# Mutations in a nanobody modelled against a bacterial HIT family protein

One loop arginine stands out on the target, a bacterial HIT family protein: the starting nanobody surrounds it with residues from two of its binding loops, CDR1 and CDR2. All structures and outcomes described here are model-based predictions, untested by experiment.

Target sequence: MPRATNELYKGPGGTVVLPRKLFLDRADGGHLIVYPPKRVWEQSELSAVELAHWSFLVAAVGRAMIDVLPQLEGGCVNYFEAGNWALNDAAPPKGPKRALEHRRVHMHIFGRSRTAKHPAWRWGEAPKLPDYRDRNNWGKGFRPLEAKECSAIIKRARALLEGRYAAT

Starting nanobody: QVQLQESGGGLVQPGGSLRLSCAASGSTYSIYEMGWYRQVPGKERELVATIDTNGDTIFADSARGRFTISRGNAKNTVYLQMNNLKPEDTAVYYCWSTEYDDTDYPTWGQGTQVTVSS

Predicted starting complex, target first:
């Protein structure tokens, strides 16, 4: 029984992860990440079948967050995918970072609560994503989605995958 | 937070085989990928092979067909089986890992020397 794992779900569409470096608090909407079924540097590197299953999983998780989390009543989710948007040539080892080797597609899913308190997530404004240079301080004081919330989200997402998104 | 320790390097004749091991310790439950890079002095580190938590593998062209990569039972150890070794495989081999949500900032081992010479 996993107790300290980031991974909440694995399936044909990939892996749903509870991040350690949170961009927002659970009360402001919550934060999950979906990784595709294989490591790619661009979404177009997934096969048609892989892309379809990943897209279904992403959509199912986003809908499940809305369905399950009371803080998202009247709210929405945001989807953000930039891979490792900065191929940072200065990071160790110094030198050119090739996208094939370093860039990884992954989809952030952010809950957007109408009652969000943090200035970066205020309802009606574009989110203010963290500066990567301050990444060691992001998430300090933010709470992850709770185990019961994660379980309910995954249960609902699986139901959507088996029903609404049961693509052949 | 993750520490990596390589072993298994050494001297081997052309055509020979070596098996490299890398053990991860620390906050290993967040590891997304593990694998191997190699570096010839004066050149950039280059990819050899990686494996992720799903068992998916990526190989450099120079390694494809000759090398295999696998994980141990606890998924905290990665092995690189290198067969039909050639002099151009001579390099320092570095274990490498990334974590979910921090893939831009990998952890590197200290390296293990592989020398292929007649």

Numbering is sequential along each chain and follows no antibody scheme. The arginine is target Arg39, contacted by binder Tyr32, Glu33, Thr50, Asp52, Asp56 and Ile58. Each candidate is made from the working design, the best sequence up to that point, and is compared with it.

## Asp104Asn

The model output for Asp104Asn is improved binding to the target. The binder's CDR3 aspartate only grazes target Ala86, whereas asparagine hydrogen-bonds to target Asn84. Binder Asn54 also gains a hydrogen bond to the backbone of target Pro37. A neutral amide, able to donate as well as accept hydrogen bonds, may suit this spot better than an unpaired charge. The mutation is carried forward.

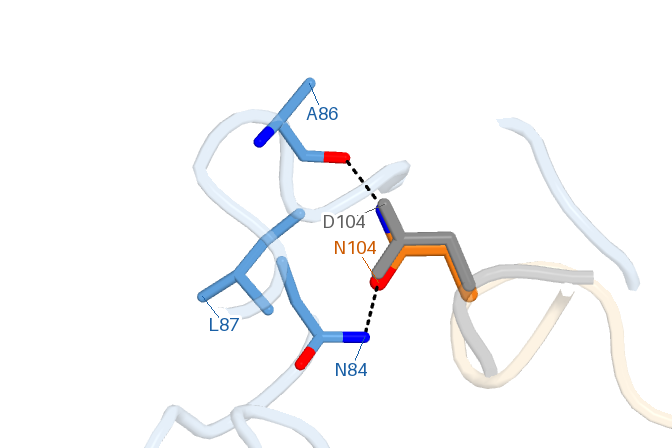
Asp104Asn near target Asn84, Ala86 and Leu87, with the old side chain gray, the new one orange and target residues blue. Throughout, dashed lines are the polar contacts of just the one model drawn; the text goes by what most predictions agree on, which may be fewer bonds.

## Asp56Trp

In predicted binding, the Asp56Trp candidate underperforms the working design. This CDR2 position keeps its backbone hydrogen bond to target Arg39 but exchanges a salt bridge with that arginine for packing against target Lys38. Binder Asn54 loses its bond to target Pro37. A bulky, uncharged ring seems less suited than an acid to these basic neighbours, and aspartate stays.

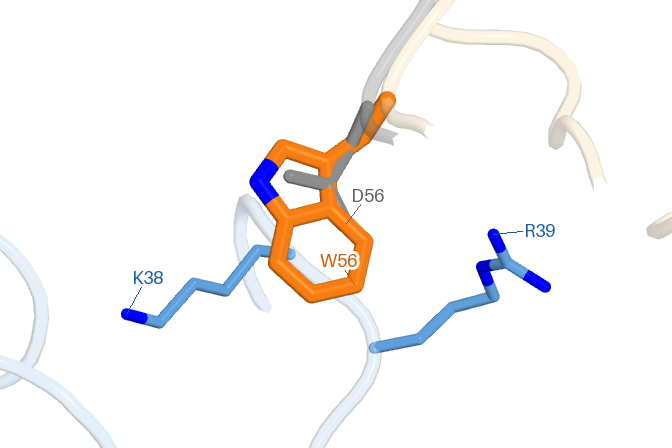
Asp56Trp beside target Lys38 and Arg39.

## Asn54Asp

Asn54Asp is predicted to make the nanobody a looser binder. The CDR2 asparagine hydrogen-bonds to target Lys10 and the Pro37 backbone. Aspartate forms a salt bridge with the lysine but loses the backbone bond, for which it has no donor. Binder Tyr29 also shifts from target Thr5 and Asn6 to Ala4. These losses apparently outweigh the new charge pair, and the mutation is dropped.

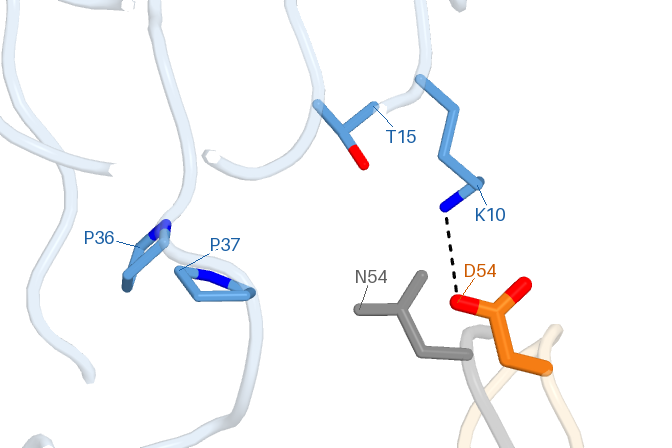
Asn54Asp with target Lys10, Thr15, Pro36 and Pro37.

## Glu33Trp, Asp101Trp and Thr103Tyr

The candidate combining Glu33Trp, Asp101Trp and Thr103Tyr is expected to bind far worse. In the working design, CDR1 Glu33 forms salt bridges with target Arg39 and Arg104. In CDR3, Asp101 bonds to the backbone of target Arg20 and Lys21, and Thr103 rests against target Arg104. The candidate cannot be placed reliably on the target and is discarded. Lost charge and added bulk are plausible causes, but no single mutation can be blamed.

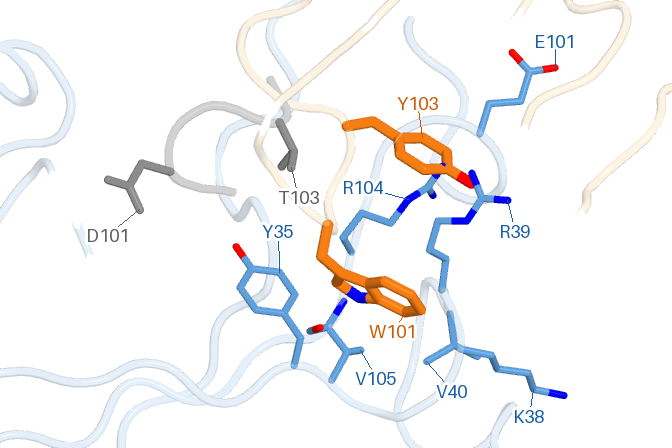
Asp101Trp and Thr103Tyr laid onto the earlier design's pose, near target Tyr35, Arg39 and Arg104.

## Glu99Asp

For Glu99Asp, the computed effect on binding is strongly unfavorable. The CDR3 glutamate forms a salt bridge with target Arg20, while the aspartate candidate yields no dependable complex. Aspartate has the same charge but is one methylene shorter, which suggests that reach matters here. Glutamate is retained.

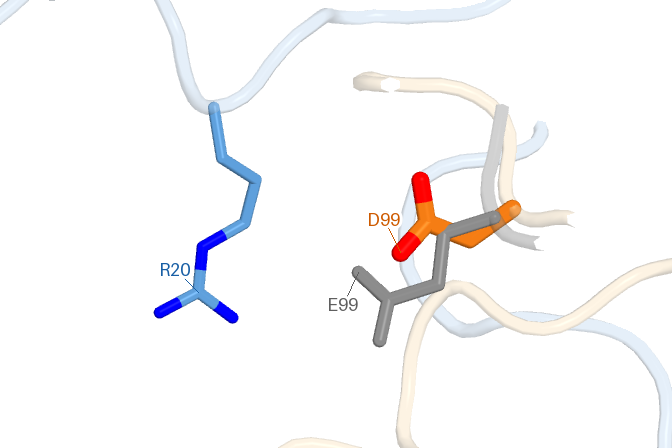
Glu99Asp beside target Arg20.

## Asp56Glu, Thr103Pro and Tyr105Asp

For Asp56Glu, Thr103Pro and Tyr105Asp together, the model returns improved binding. Where binder Thr103 packs against target Arg104 alone, proline also meets target Tyr35 and His106. Neighbouring binder Asn104 gains packing with target Ala86 and a hydrogen bond to the target Arg104 backbone.

The other two mutations give up contacts. Binder Glu56 keeps the backbone bond to target Arg39 without the salt bridge, and binder Asp105 loses the tyrosine's hydrogen bond to target Asn88 and most of its contact with target Arg135. Proline may help by shaping CDR3, but its contribution is not isolated. All three enter the working design.

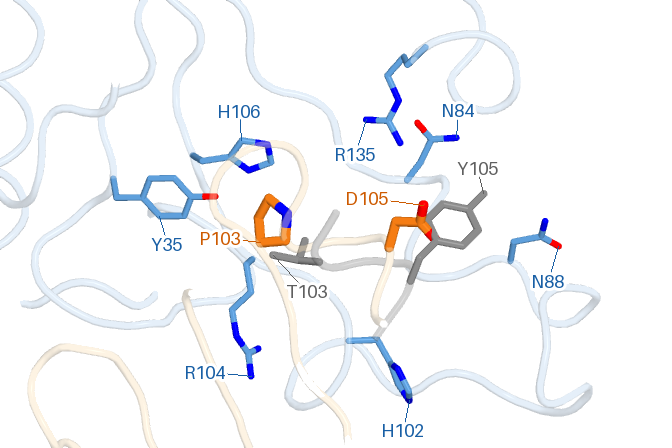
Thr103Pro and Tyr105Asp among target Tyr35, Asn88, Arg104, His106 and Arg135.

## Tyr29Asp

Modelled binding of the Tyr29Asp candidate falls below that of the working design. The CDR1 tyrosine lies against target Thr5 and Arg20 and hydrogen-bonds to the latter. Aspartate still touches the threonine and forms a salt bridge with the arginine, but binder Glu99 and Asp101 lose their own bridges to it. The added acid may simply compete for an occupied partner. Tyrosine stays.

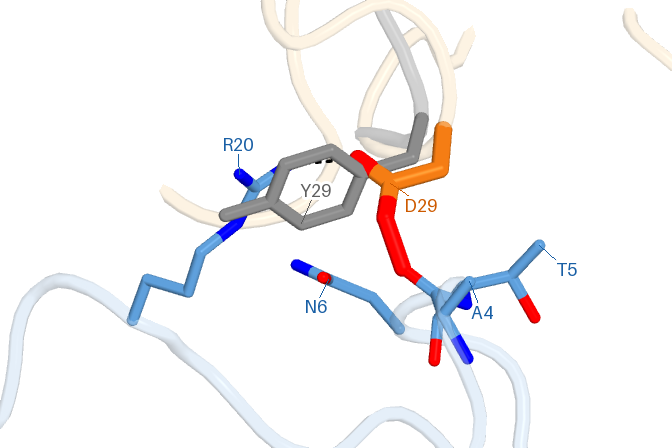
Tyr29Asp with target Ala4, Thr5, Asn6 and Arg20.

## Ile51Leu

Ile51Leu is predicted to make binding neither tighter nor looser. Either side chain at this CDR2 position only brushes target Arg39, consistent with a conservative exchange. Elsewhere, binder Thr53 gains a hydrogen bond to target Lys10, while binder Ser30 loses one to target Arg20 and binder Tyr29 leaves target Thr5. The mutation is not adopted.

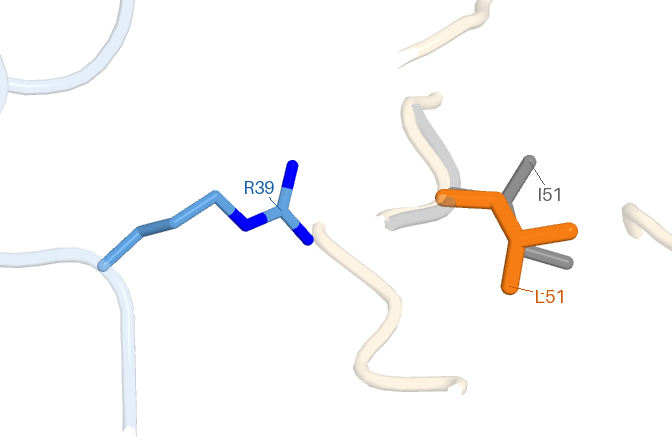
Ile51Leu near target Arg39.

## Tyr32Gln

The Tyr32Gln candidate binds far worse, according to the model. The CDR1 tyrosine packs against target Tyr35, Arg39 and Arg104, whereas glutamine keeps only the first contact. Binder Glu33 also stops packing against target Arg104. A broad aromatic face probably suits the flat charged groups of these arginines. Gains elsewhere, including a salt bridge from binder Asp102 to target Lys21, do not compensate, and tyrosine remains.

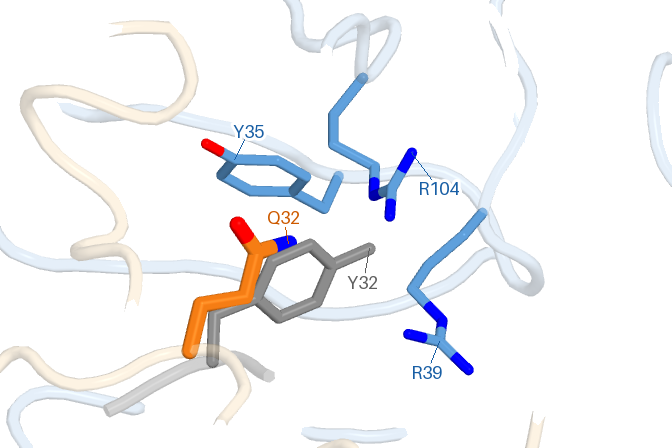
Tyr32Gln with target Tyr35, Arg39 and Arg104.

## Tyr32Ala, Asp101Gly and Pro103Gly

The prediction for Tyr32Ala, Asp101Gly and Pro103Gly combined is strongly unfavorable. Binder Ala32 has no persistent target contact. Binder Gly101 makes a backbone hydrogen bond to target Tyr35 but abandons target Pro19, Arg20 and Lys21. Binder Gly103 loses the proline's packing and merely skims target Arg135. Lost surface and a more flexible CDR3 could both contribute, and the candidate is set aside.

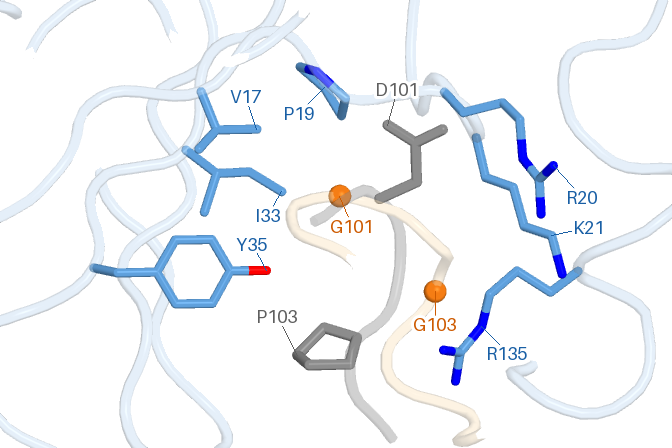
Asp101Gly and Pro103Gly near target Pro19, Arg20, Lys21, Tyr35 and Arg135.

## Ile58Gln, Tyr100His and Asp101Tyr

The model output for Ile58Gln, Tyr100His and Asp101Tyr is severely impaired binding. Beforehand, CDR2 Ile58 lies against target Arg39, CDR3 Tyr100 covers target Val17 and Tyr35 and hydrogen-bonds to target Glu7, and binder Asp101 pairs with target Arg20. No reliable bound arrangement emerges afterwards, so the new contacts are unknown and the three effects cannot be separated. None is kept.

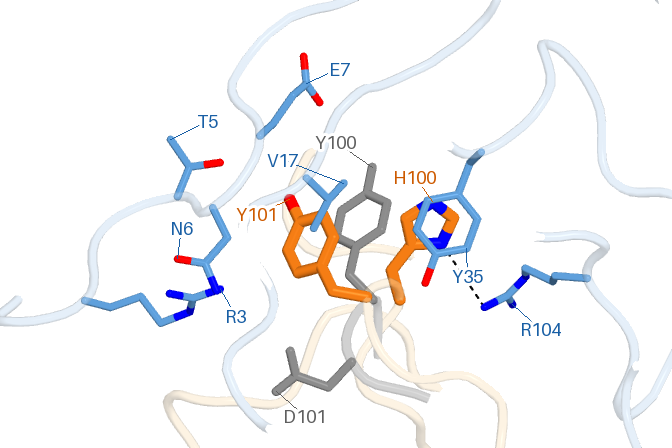
Asp101Tyr and Tyr100His near target Glu7, Val17, Tyr35 and Arg104.

## Pro103Ile

The Pro103Ile candidate trails the working design in computed binding. Isoleucine preserves CDR3 packing against target Tyr35 and Arg104 but misses His106. Binder Asn104 loses its bond to the target backbone, and binder Asp102 trades packing against target Arg135 for a salt bridge with target Lys21. Proline's ring probably positions its neighbours in a way that hydrophobic bulk alone cannot. Proline is retained.

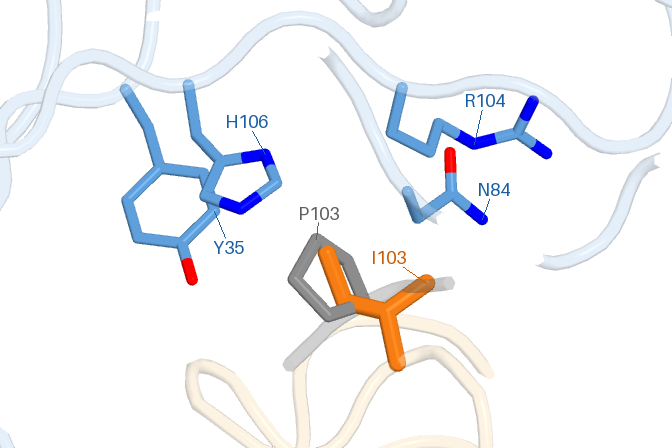
Pro103Ile with target Tyr35, Asn84, Arg104 and His106.

## Thr50Glu

Thr50Glu is expected to give a much looser binder. The CDR2 threonine hydrogen-bonds to target Arg39, and with glutamate the model settles on no trustworthy complex. Binder Glu33 and Asp52 already pair with that arginine, so another, longer acid may crowd the site and repel them. The working design is unchanged.

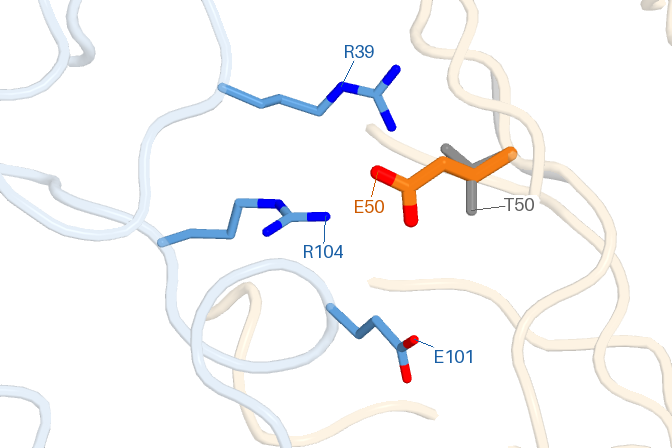
Thr50Glu laid onto the earlier design's pose, with target Arg39, Glu101 and Arg104.

## Ile31Leu

The Ile31Leu candidate is predicted to bind better. Neither side chain at this CDR1 position contacts the target consistently, and the only contact change is a lost hydrogen bond from binder Ser30 to target Arg20. The contacts do not explain the gain. Leucine is carried forward.

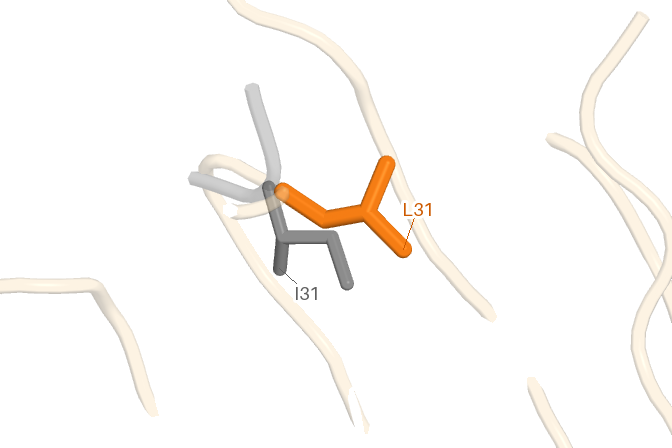
Ile31Leu, with no target residue close enough to be drawn.

## Glu99Lys

For Glu99Lys, the modelled effect on binding is strongly unfavorable. In the current working design, this CDR3 glutamate forms a salt bridge with target Lys21. The lysine candidate has no well-defined placement, plausibly because it brings a positive charge toward target Arg20 and Lys21. Glutamate stays.

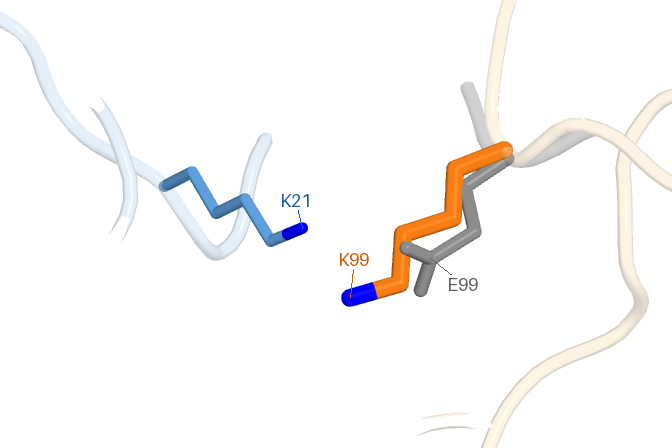
Glu99Lys laid onto the earlier design's pose, beside target Lys21.

## Tyr29Trp, Tyr32Gln and Trp96Arg

For Tyr29Trp, Tyr32Gln and Trp96Arg together, the model returns greatly impaired binding. Binder Trp29 retains contact with target Arg20 but loses Thr5 and Asn6. Binder Gln32 touches target Tyr35 and hydrogen-bonds to target Arg104, but leaves Arg39. In CDR3, Trp96 scarcely reaches target Glu101; arginine bonds to that residue's backbone but places a like charge near target Arg39. Tyr32Gln is already very costly alone in an earlier design, so the share of the other two is uncertain. All three are discarded.

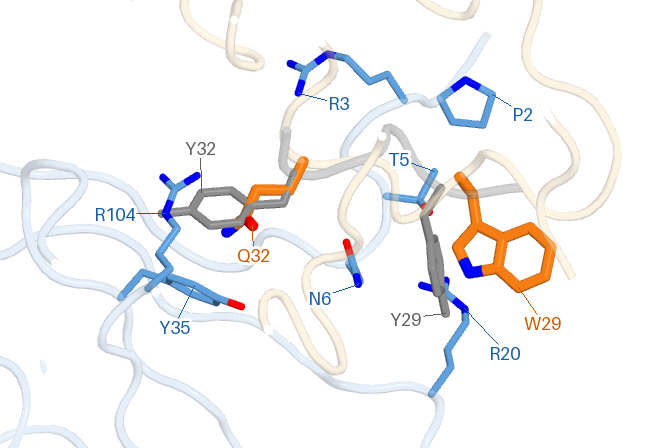
Tyr29Trp and Tyr32Gln near target Thr5, Asn6, Arg20, Tyr35 and Arg104.

## The resulting design

The best design overall carries Ile31Leu, Asp56Glu, Thr103Pro, Asp104Asn and Tyr105Asp. It is predicted to bind far better than the starting nanobody, and its interface is modelled with confidence.

Final sequence: QVQLQESGGGLVQPGGSLRLSCAASGSTYSLYEMGWYRQVPGKERELVATIDTNGETIFADSARGRFTISRGNAKNTVYLQMNNLKPEDTAVYYCWSTEYDDPNDPTWGQGTQVTVSS

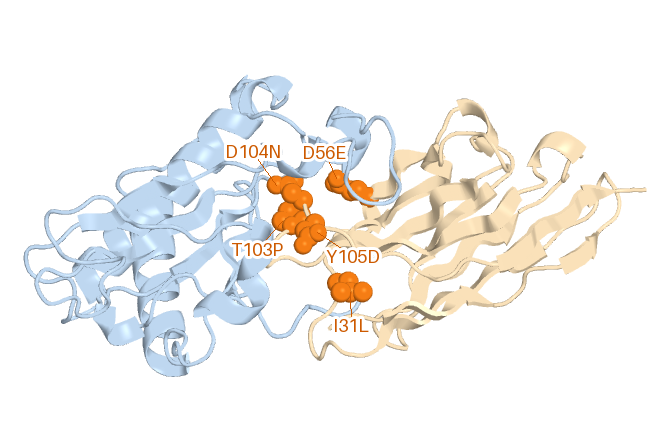
The whole final complex, with the target pale blue, the binder pale orange and side chains that differ from the start as orange spheres.

## What this target asks of a binder

The predictions favor precisely placed acids and aromatic rings against this basic site. Around target Arg39, binder Glu33 and Asp52 supply charge, Thr50 a compact hydrogen-bonding group and Tyr32 an aromatic face. Near target Arg20 and Lys21, binder position 99 appears to need both the charge and the length of glutamate. Binder Tyr100 and Asp101 also make extensive contacts, although neither is mutated alone.

Further along CDR3, the predictions favor proline at 103 and a neutral amide at 104. They also prefer binder Leu31, for reasons the contacts leave open.

Extra negative charge is no general recipe, since acids at binder positions 29, 50 and 54 each weaken predicted binding, even where a new salt bridge forms. The predictions likewise argue against tryptophan at 56, a positive charge at 99 and removal of the ring at 32.